# Designing a minibinder for ribosome-recycling factor

The target is ribosome-recycling factor from *Nitratiruptor* sp.

Target sequence: MELNEIYEYARDHMQKSLDVLKKDFNTLRTGRVTTAVVENIKVDYYGAPTPLNQAASVVAADATTIVISPWDKSLLGEIERAIQEANIGVNPNNDGDQIKLFFPPMTVEQREAEAKKAKQFGEKAKIAIRNVRRDANDKIKKLFKDKAITEDEEKRGLEEVQKITDEFIKKVDDLVKQKEQEIMKV

Starting binder: SEKISELKRSLKRANAEAEEAAMALVALYISGEITEEQYDEVHAELDKSFNDIQEMINIADAIERALNQ

Modelled complex:
Amino acid sequence: MELNEIYEYARDHMQKSLDVLKKDFNTLRTGRVTTAVVENIKVDYYGAPTPLNQAASVVAADATTIVISPWDKSLLGEIERAIQEANIGVNPNNDGDQIKLFFPPMTVEQREAEAKKAKQFGEKAKIAIRNVRRDANDKIKKLFKDKAITEDEEKRGLEEVQKITDEFIKKVDDLVKQKEQEIMKV
Amino acid sequence: SEKISELKRSLKRANAEAEEAAMALVALYISGEITEEQYDEVHAELDKSFNDIQEMINIADAIERALNQ
């Protein structure tokens, strides 16, 4: 493996760490309710546990309201019970045609708590990035030990890996800051 | 030598301890026990420490090679 291949290895794996961070961000509340809050709920559909989205239309009607419209209105009772048992923090409103979930807006304190979780995910991403740096540095040191590169090339290689690391650490910081601002936005 | 190998293992343990400290710092911030300003101040020093530990490991590797010649 040559130096340029090691740099590409570092960039590729550090980019994967950023992609995991972005996926982790999707678990955070942003003040706008999504259908993900009921995604894992299963209803008893004629004796078979069935995902809610297969038994009903589930849409976010606005930032704080989810509307569940069952394909078969006879399922309203089972859907209501399944939601109550899931203990998602709101009581379903069953009007005989649809079930509506009214979520209270996030308080400033709740937004601050979610924004702090973004920093936690950011720290995990930085740990992963520094692990990639260690692996890349070990590869460069092996090239020198095997006499494939000079001592001067090893020094420049370690400096280049550090530069790549600093770039990706900054990208983590920027992504966390952007997510925190999104969460705090009213 | 065995002494230089022990130094390198000690530096790797120091890096692992610094990572644990970073996670504990985040936990203090999440709990509300520290402010964002206090979090940022300590975290900046931890970031510097990670880089310094890596540089010390690189230097230790160079010393080991010189001793084995």

Every structure and outcome here is computed, and none is measured.

## Along the two binder helices

Q: Binder Ala22 rests against target Glu123, while binder His43 hydrogen-bonds to it and touches target Lys126. Binder Ile57 grazes target Lys141. What happens with arginine in place of Ala22, glutamine in place of His43 and aspartate in place of Ile57?

A: Predicted binding is far weaker, and no reliable pose emerges. Arginine may crowd alanine's space, though any of the three could be responsible.

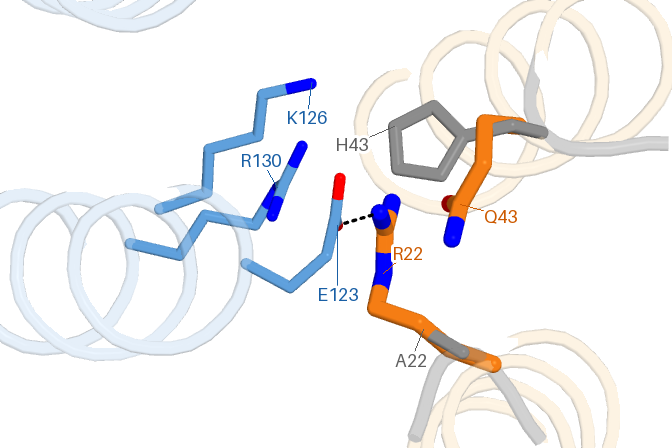
Arginine in place of Ala22 and glutamine in place of His43 (old side chains gray, new orange), with target Glu123, Lys126 and Arg130 (blue). Each close-up shows one of several predicted models, with close polar atoms joined by dashes; the text counts only contacts that most of the models share.

Q: Binder Asn15 has no lasting contact, and Asn51 hydrogen-bonds to target Arg133 and Gln162. What about aspartate in place of each?

A: Predicted affinity rises, making this the best design so far. Asp15 only brushes target Arg134. Asp51 keeps the bond to target Gln162 and forms a salt bridge with Arg133, which may outweigh repulsion from target Asp166.

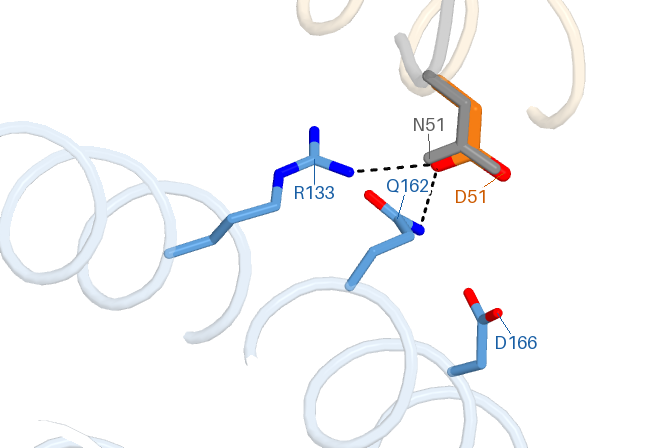
Aspartate in place of Asn51, with target Arg133, Gln162 and Asp166.

Q: Binder Glu36 and Asp61 form salt bridges with target Lys119 and Lys141 respectively, and binder Ile57 grazes the latter. What follows from aspartate in place of Glu36, methionine in place of Ile57 and tyrosine in place of Asp61?

A: The modelled interaction gets much weaker. The shorter Asp36 loses contact, Met57 stays marginal, and Tyr61 merely leans on target Lys141. The lost charge pairs are a likely cause.

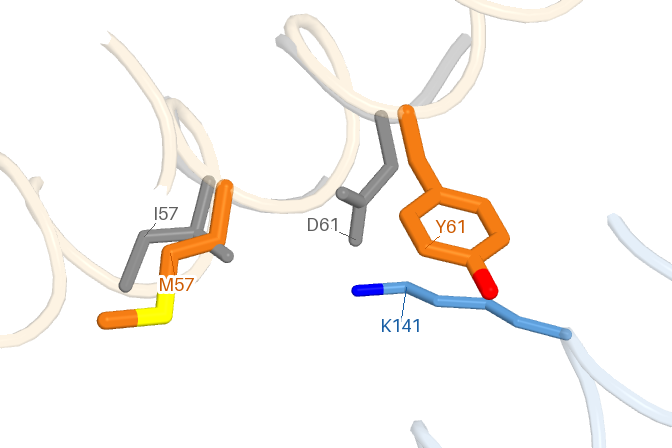
Tyrosine in place of Asp61 and methionine in place of Ile57, with target Lys141.

Q: Binder Glu20 has no regular partner on the target. Does lysine in its place matter?

A: Predicted binding is stronger, and the substitution is kept. Lys20 finds no partner either, and binder Met23 loses contact with target Lys124, so the contacts leave the gain unexplained.

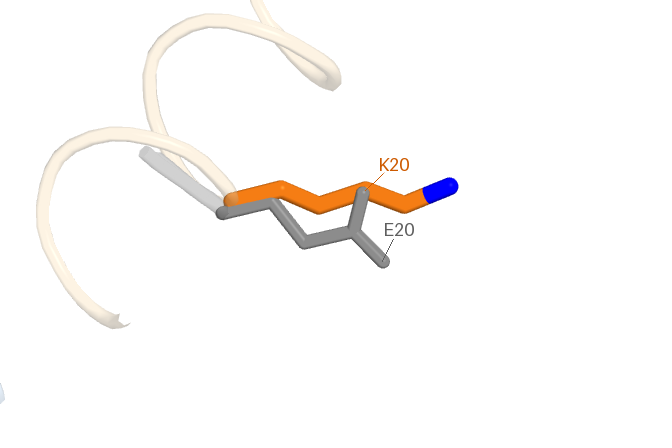
Lysine in place of Glu20, with no target residue near enough to show.

Q: What about tyrosine alone in place of Ile57, which skims target Lys141?

A: Predicted affinity falls. Tyr57 hardly reaches that lysine either, but binder Asp61 loses its salt bridge there, suggesting an indirect cost.

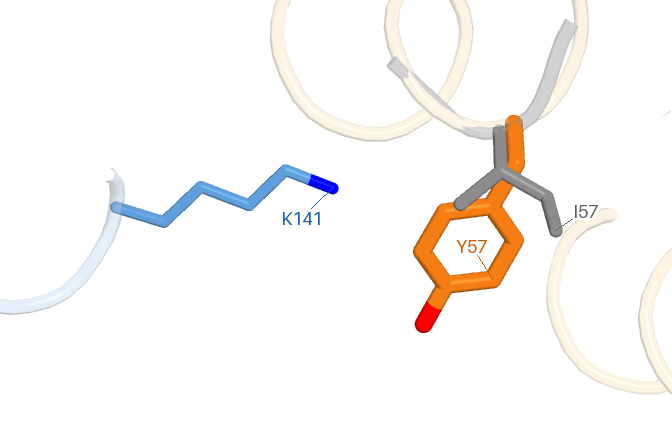
Tyrosine in place of Ile57, with target Lys141.

## Around target Ile127, Glu123 and Lys119

Q: Binder Glu19 lies against target Ile127. How does arginine in its place fare?

A: It is predicted to be deleterious. Arg19 trades that packing for a hydrogen bond to target Asn131 and sits near target Arg134, which probably repels it.

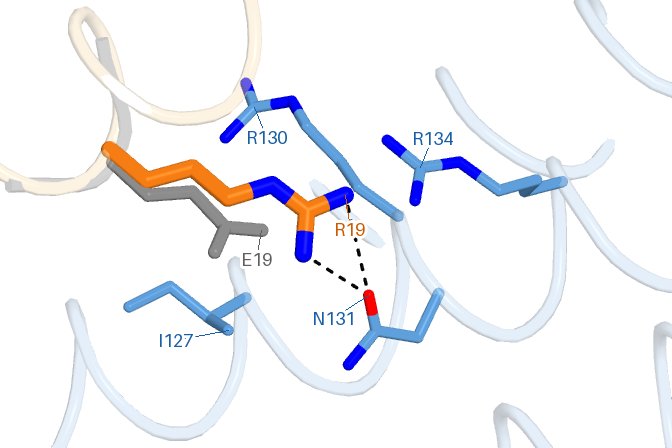
Arginine in place of Glu19, with target Ile127, Arg130, Asn131 and Arg134.

Q: Binder Ala22 touches target Glu123, while binder Asp40 and Asp61 pair with target Lys119 and Lys141. What comes of serine in place of Ala22, glutamate in place of Asp40 and phenylalanine in place of Asp61?

A: Predicted binding is weaker. Ser22 hydrogen-bonds to target Glu123 and Glu40 preserves its salt bridge. Suspicion therefore falls on Phe61, which contacts target Lys141 without a complementary charge.

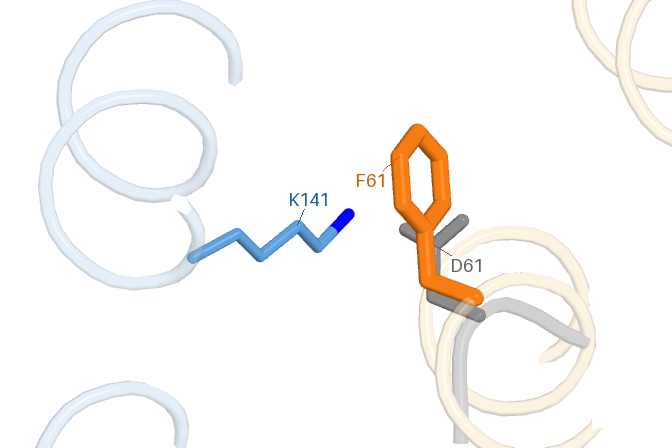
Phenylalanine in place of Asp61, with target Lys141.

Q: Binder Tyr39 leans on target Lys119. What does tryptophan in its place do?

A: It is predicted to be neutral and is not kept. Trp39 packs against target Lys119 and Glu123, while binder Ile30 leaves target Lys116, so gains and losses may cancel.

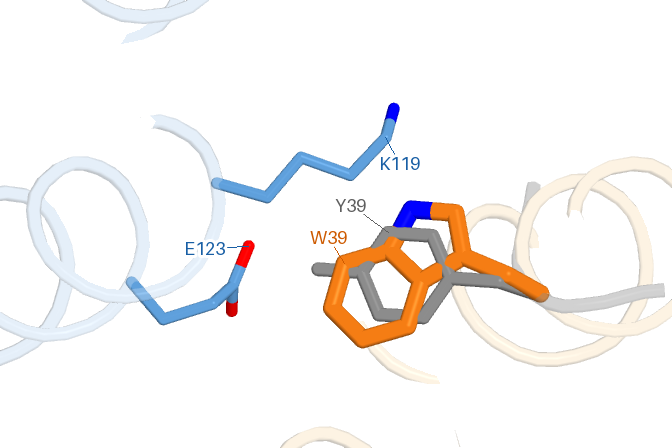
Tryptophan in place of Tyr39, with target Lys119 and Glu123.

Q: Binder Tyr39 touches target Lys119, and binder Asp51 and Arg65 pair with target Arg133 and Glu154. What about arginine in place of Tyr39, glutamine in place of Asp51 and serine in place of Arg65?

A: Predicted affinity falls sharply. Arg39 brings positive charge beside target Lys119, while Gln51 and Ser65 give up the salt bridges. Each could contribute.

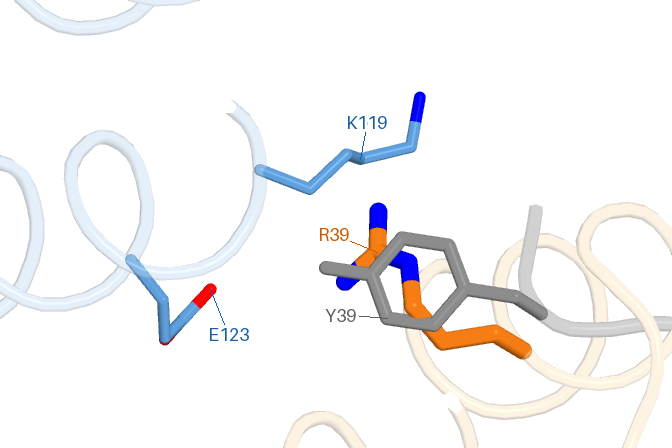
Arginine in place of Tyr39, with target Lys119 and Glu123.

Q: Binder Ser10 lacks a stable contact, while His43 hydrogen-bonds to target Glu123 and touches Lys126. What happens with alanine in place of Ser10 and serine in place of His43?

A: The modelled interaction gets stronger, and both carry forward. Ser43 keeps the hydrogen bond with less bulk. Ala10, still without a contact, may stabilize its helix, but the two effects cannot be separated.

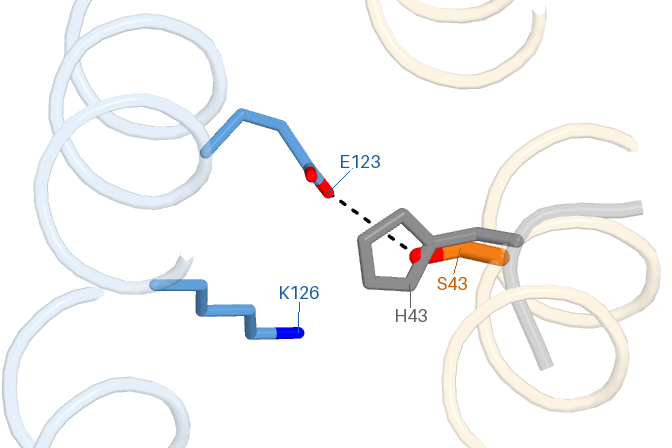
Serine in place of His43, with target Glu123 and Lys126.

Q: Binder Tyr29 lies against target Lys116 and Lys119, while binder Glu36 and Asp61 pair with target Lys119 and Lys141. What about asparagine in place of all three?

A: Predicted binding is weaker. Asn29 keeps a backbone hydrogen bond to target Lys116 but leaves Lys119. Binder Asn36 hydrogen-bonds to target Lys119, and binder Asn61 touches target Lys141. Neutral amides probably attract these lysines less than acids do.

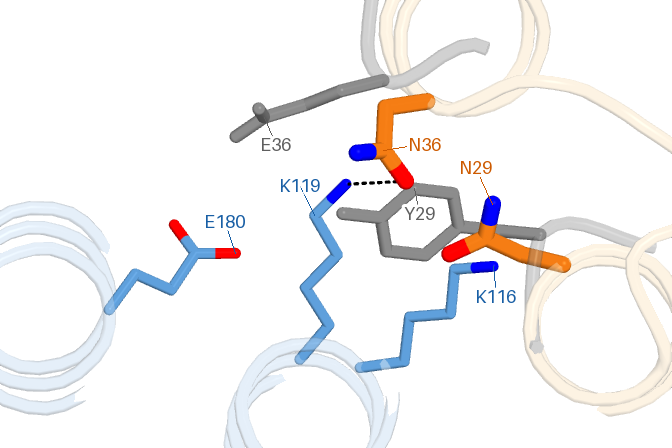
Asparagine in place of Tyr29 and Glu36, with target Lys116, Lys119 and Glu180.

## Target Arg130, Arg133 and the flanks

Q: Binder Phe50 rests on target Arg130. Binder Asp51 pairs with target Arg133, which binder Gln54 also touches. What follows from tryptophan in place of both Phe50 and Asp51, with arginine in place of Gln54?

A: Predicted affinity falls steeply. The binder adopts another pose, with Trp50 on target Lys124 and Ile127, Trp51 on target Gln120, and Arg54 grazing target Ile127. Added bulk and positive charge may make the original arginine-rich site unsuitable.

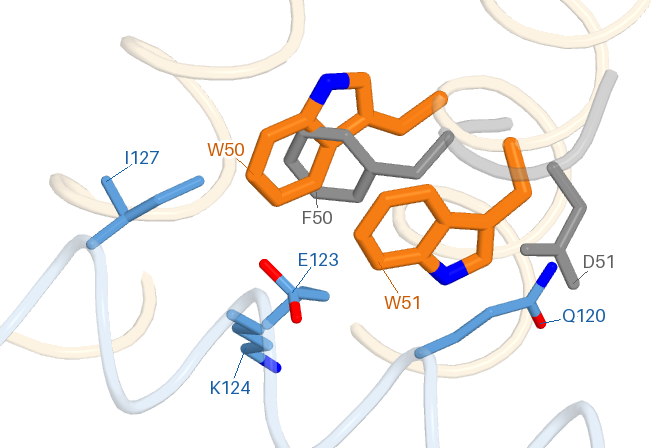
Tryptophan in place of Phe50 and Asp51, with target Gln120, Glu123, Lys124 and Ile127 and the old binder overlaid on the new pose.

Q: Binder Asp47 bridges target Lys126 and Arg130 but lies near the target's acidic Glu123 and Asp173. How does asparagine in its place fare?

A: The modelled interaction gets weaker. Asn47 scarcely reaches either basic residue. Since the size is nearly unchanged, the charge apparently earns more than the nearby repulsion costs.

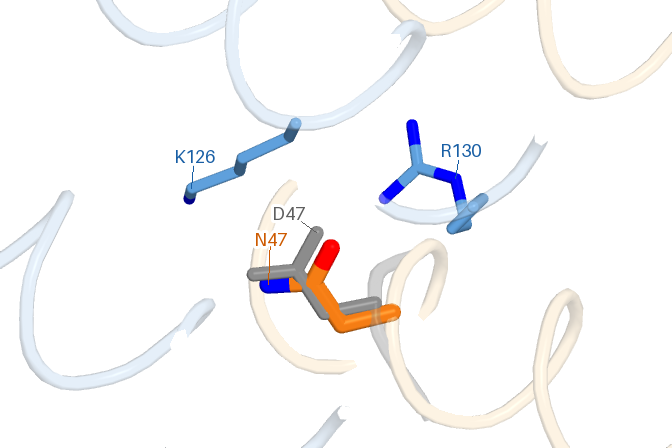
Asparagine in place of Asp47, with target Lys126 and Arg130.

Q: Binder Ser5 makes no consistent target contact. What about threonine in its place?

A: Predicted affinity is essentially unchanged, and serine stays. Thr5 likewise has no partner, which probably explains this.

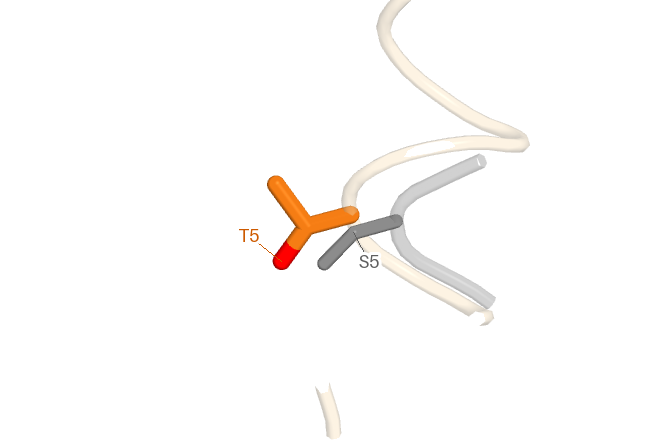
Threonine in place of Ser5, with no target residue near enough to show.

Q: Binder Ala22 now grazes target Glu123, and binder Asp51 engages target Arg133 and Gln162. What comes of arginine in place of Ala22 and tyrosine in place of Asp51?

A: The pair is predicted to be strongly deleterious, and the binder cannot be placed with confidence. Both variants with Arg22 end this way, although removing Asp51 is also a plausible cause.

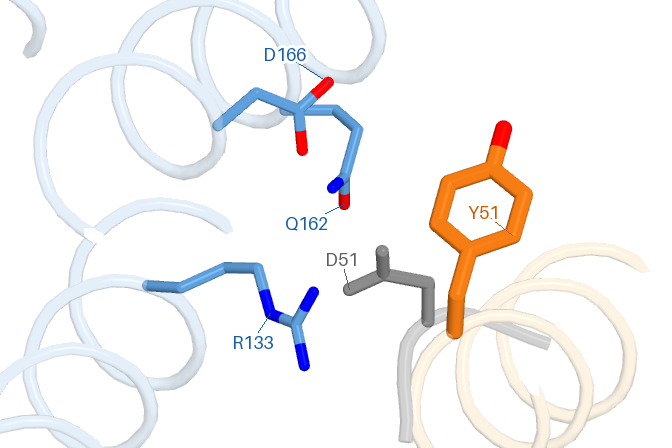
Tyrosine in place of Asp51, overlaid on the earlier pose, with target Arg133, Gln162 and Asp166.

Q: Binder Tyr29, Glu36 and Tyr39 all contact target Lys119, and Tyr39 hydrogen-bonds to target Glu123. What about leucine in place of Tyr29, tyrosine in place of Glu36 and isoleucine in place of Tyr39?

A: Predicted binding is weaker. Leu29 preserves the old contacts, and Tyr36 bonds to the backbone of target Lys116. Binder Ile39 still touches target Lys119, but Glu36's salt bridge and the hydrogen bonds to target Glu123 disappear, probably at a cost.

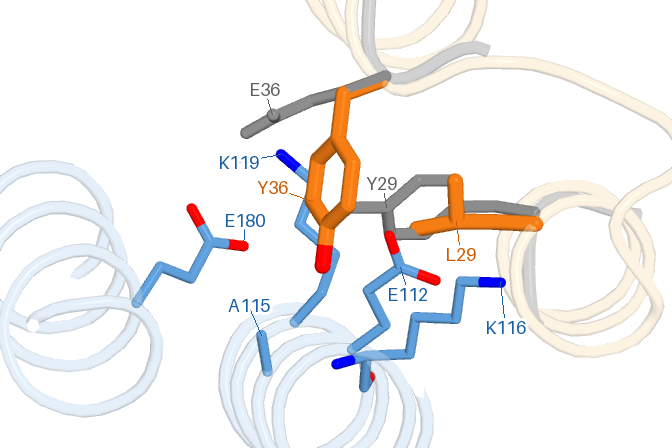
Tyrosine in place of Glu36 and leucine in place of Tyr29, with target residues including Lys116 and Lys119.

Q: Binder Glu6 and Ala18 lack lasting contacts, while Phe50 rests on target Arg130. What happens with lysine in place of Glu6, leucine in place of Ala18 and alanine in place of Phe50?

A: Predicted affinity rises, and this variant becomes the best design so far. Ala50 still touches target Arg130, so the ring seems dispensable. Lys6 and Leu18 gain no partners, though binder Val26 now reaches target Glu123. No single substitution can take the credit.

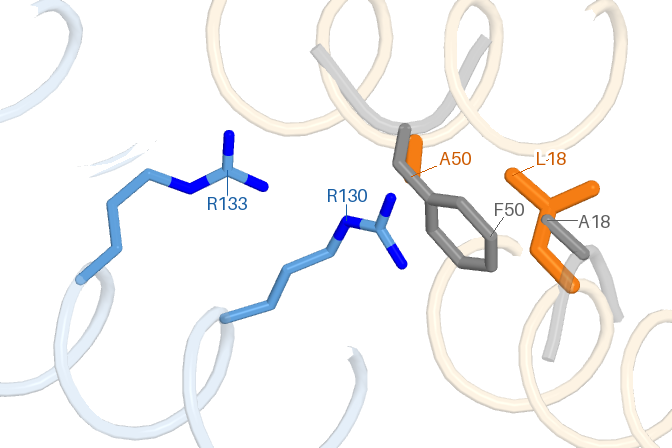
Alanine in place of Phe50 and leucine in place of Ala18, with target Arg130 and Arg133.

Q: Binder Ile30 touches target Lys116 and Gln120, binder Asp47 bridges target Lys126 and Arg130, and binder Arg65 meets target Phe144 and Glu154. What about threonine in place of Ile30, tyrosine in place of Asp47 and lysine in place of Arg65?

A: The modelled interaction gets far weaker. Lys65 retains arginine's contacts, Thr30 loses target Gln120, and Tyr47 offers packing without salt bridges. Given the Asn47 variant, lost charge is probably part of the reason.

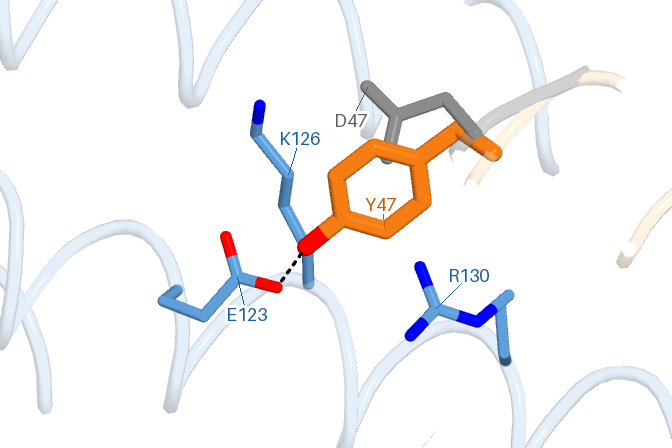
Tyrosine in place of Asp47, with target Glu123, Lys126 and Arg130.

## The whole interface

The best design overall is: SEKISKLKRALKRADAELEKAAMALVALYISGEITEEQYDEVSAELDKSADDIQEMINIADAIERALNQ

It carries the new residues Lys6, Ala10, Asp15, Leu18, Lys20, Ser43, Ala50 and Asp51. Its predicted binding is far stronger than the starting design's, and its interface is confidently modelled.

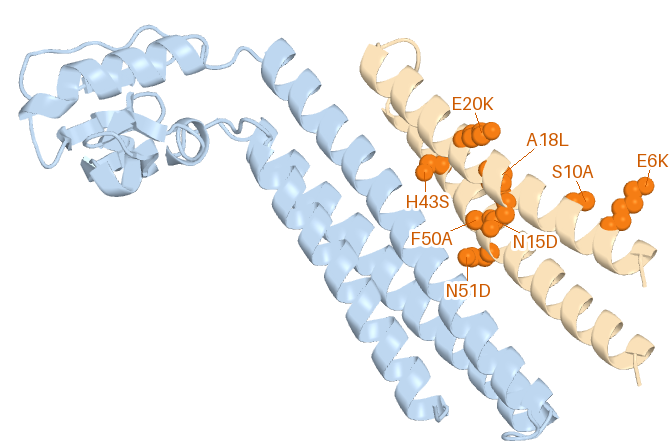
The final complex, with the target pale blue, the binder pale orange and substituted side chains as orange spheres.

The predictions favor a row of acids on the binder's second helix facing the target's basic residues: Glu36 and Asp40 for target Lys119, Asp47 for target Lys126 and Arg130, Asp51 for target Arg133, and Asp61 for target Lys141. Of these, only Asp47 is tested alone. At the far end, a basic side chain at binder position 65 complements target Glu154.

The favored design also hydrogen-bonds to target Glu123 through binder Tyr39 and Ser43. Its first helix packs through Glu19, Met23, Val26, Tyr29 and Ile30, and alanine appears sufficient at position 50.

In the binder, the predictions argue against arginine at 19, tyrosine at 57 and neutralizing Asp47. With less certainty, because the substitutions come in groups, they also disfavor arginine at 22 or 39 and losing the salt bridges at 36, 51 and 61.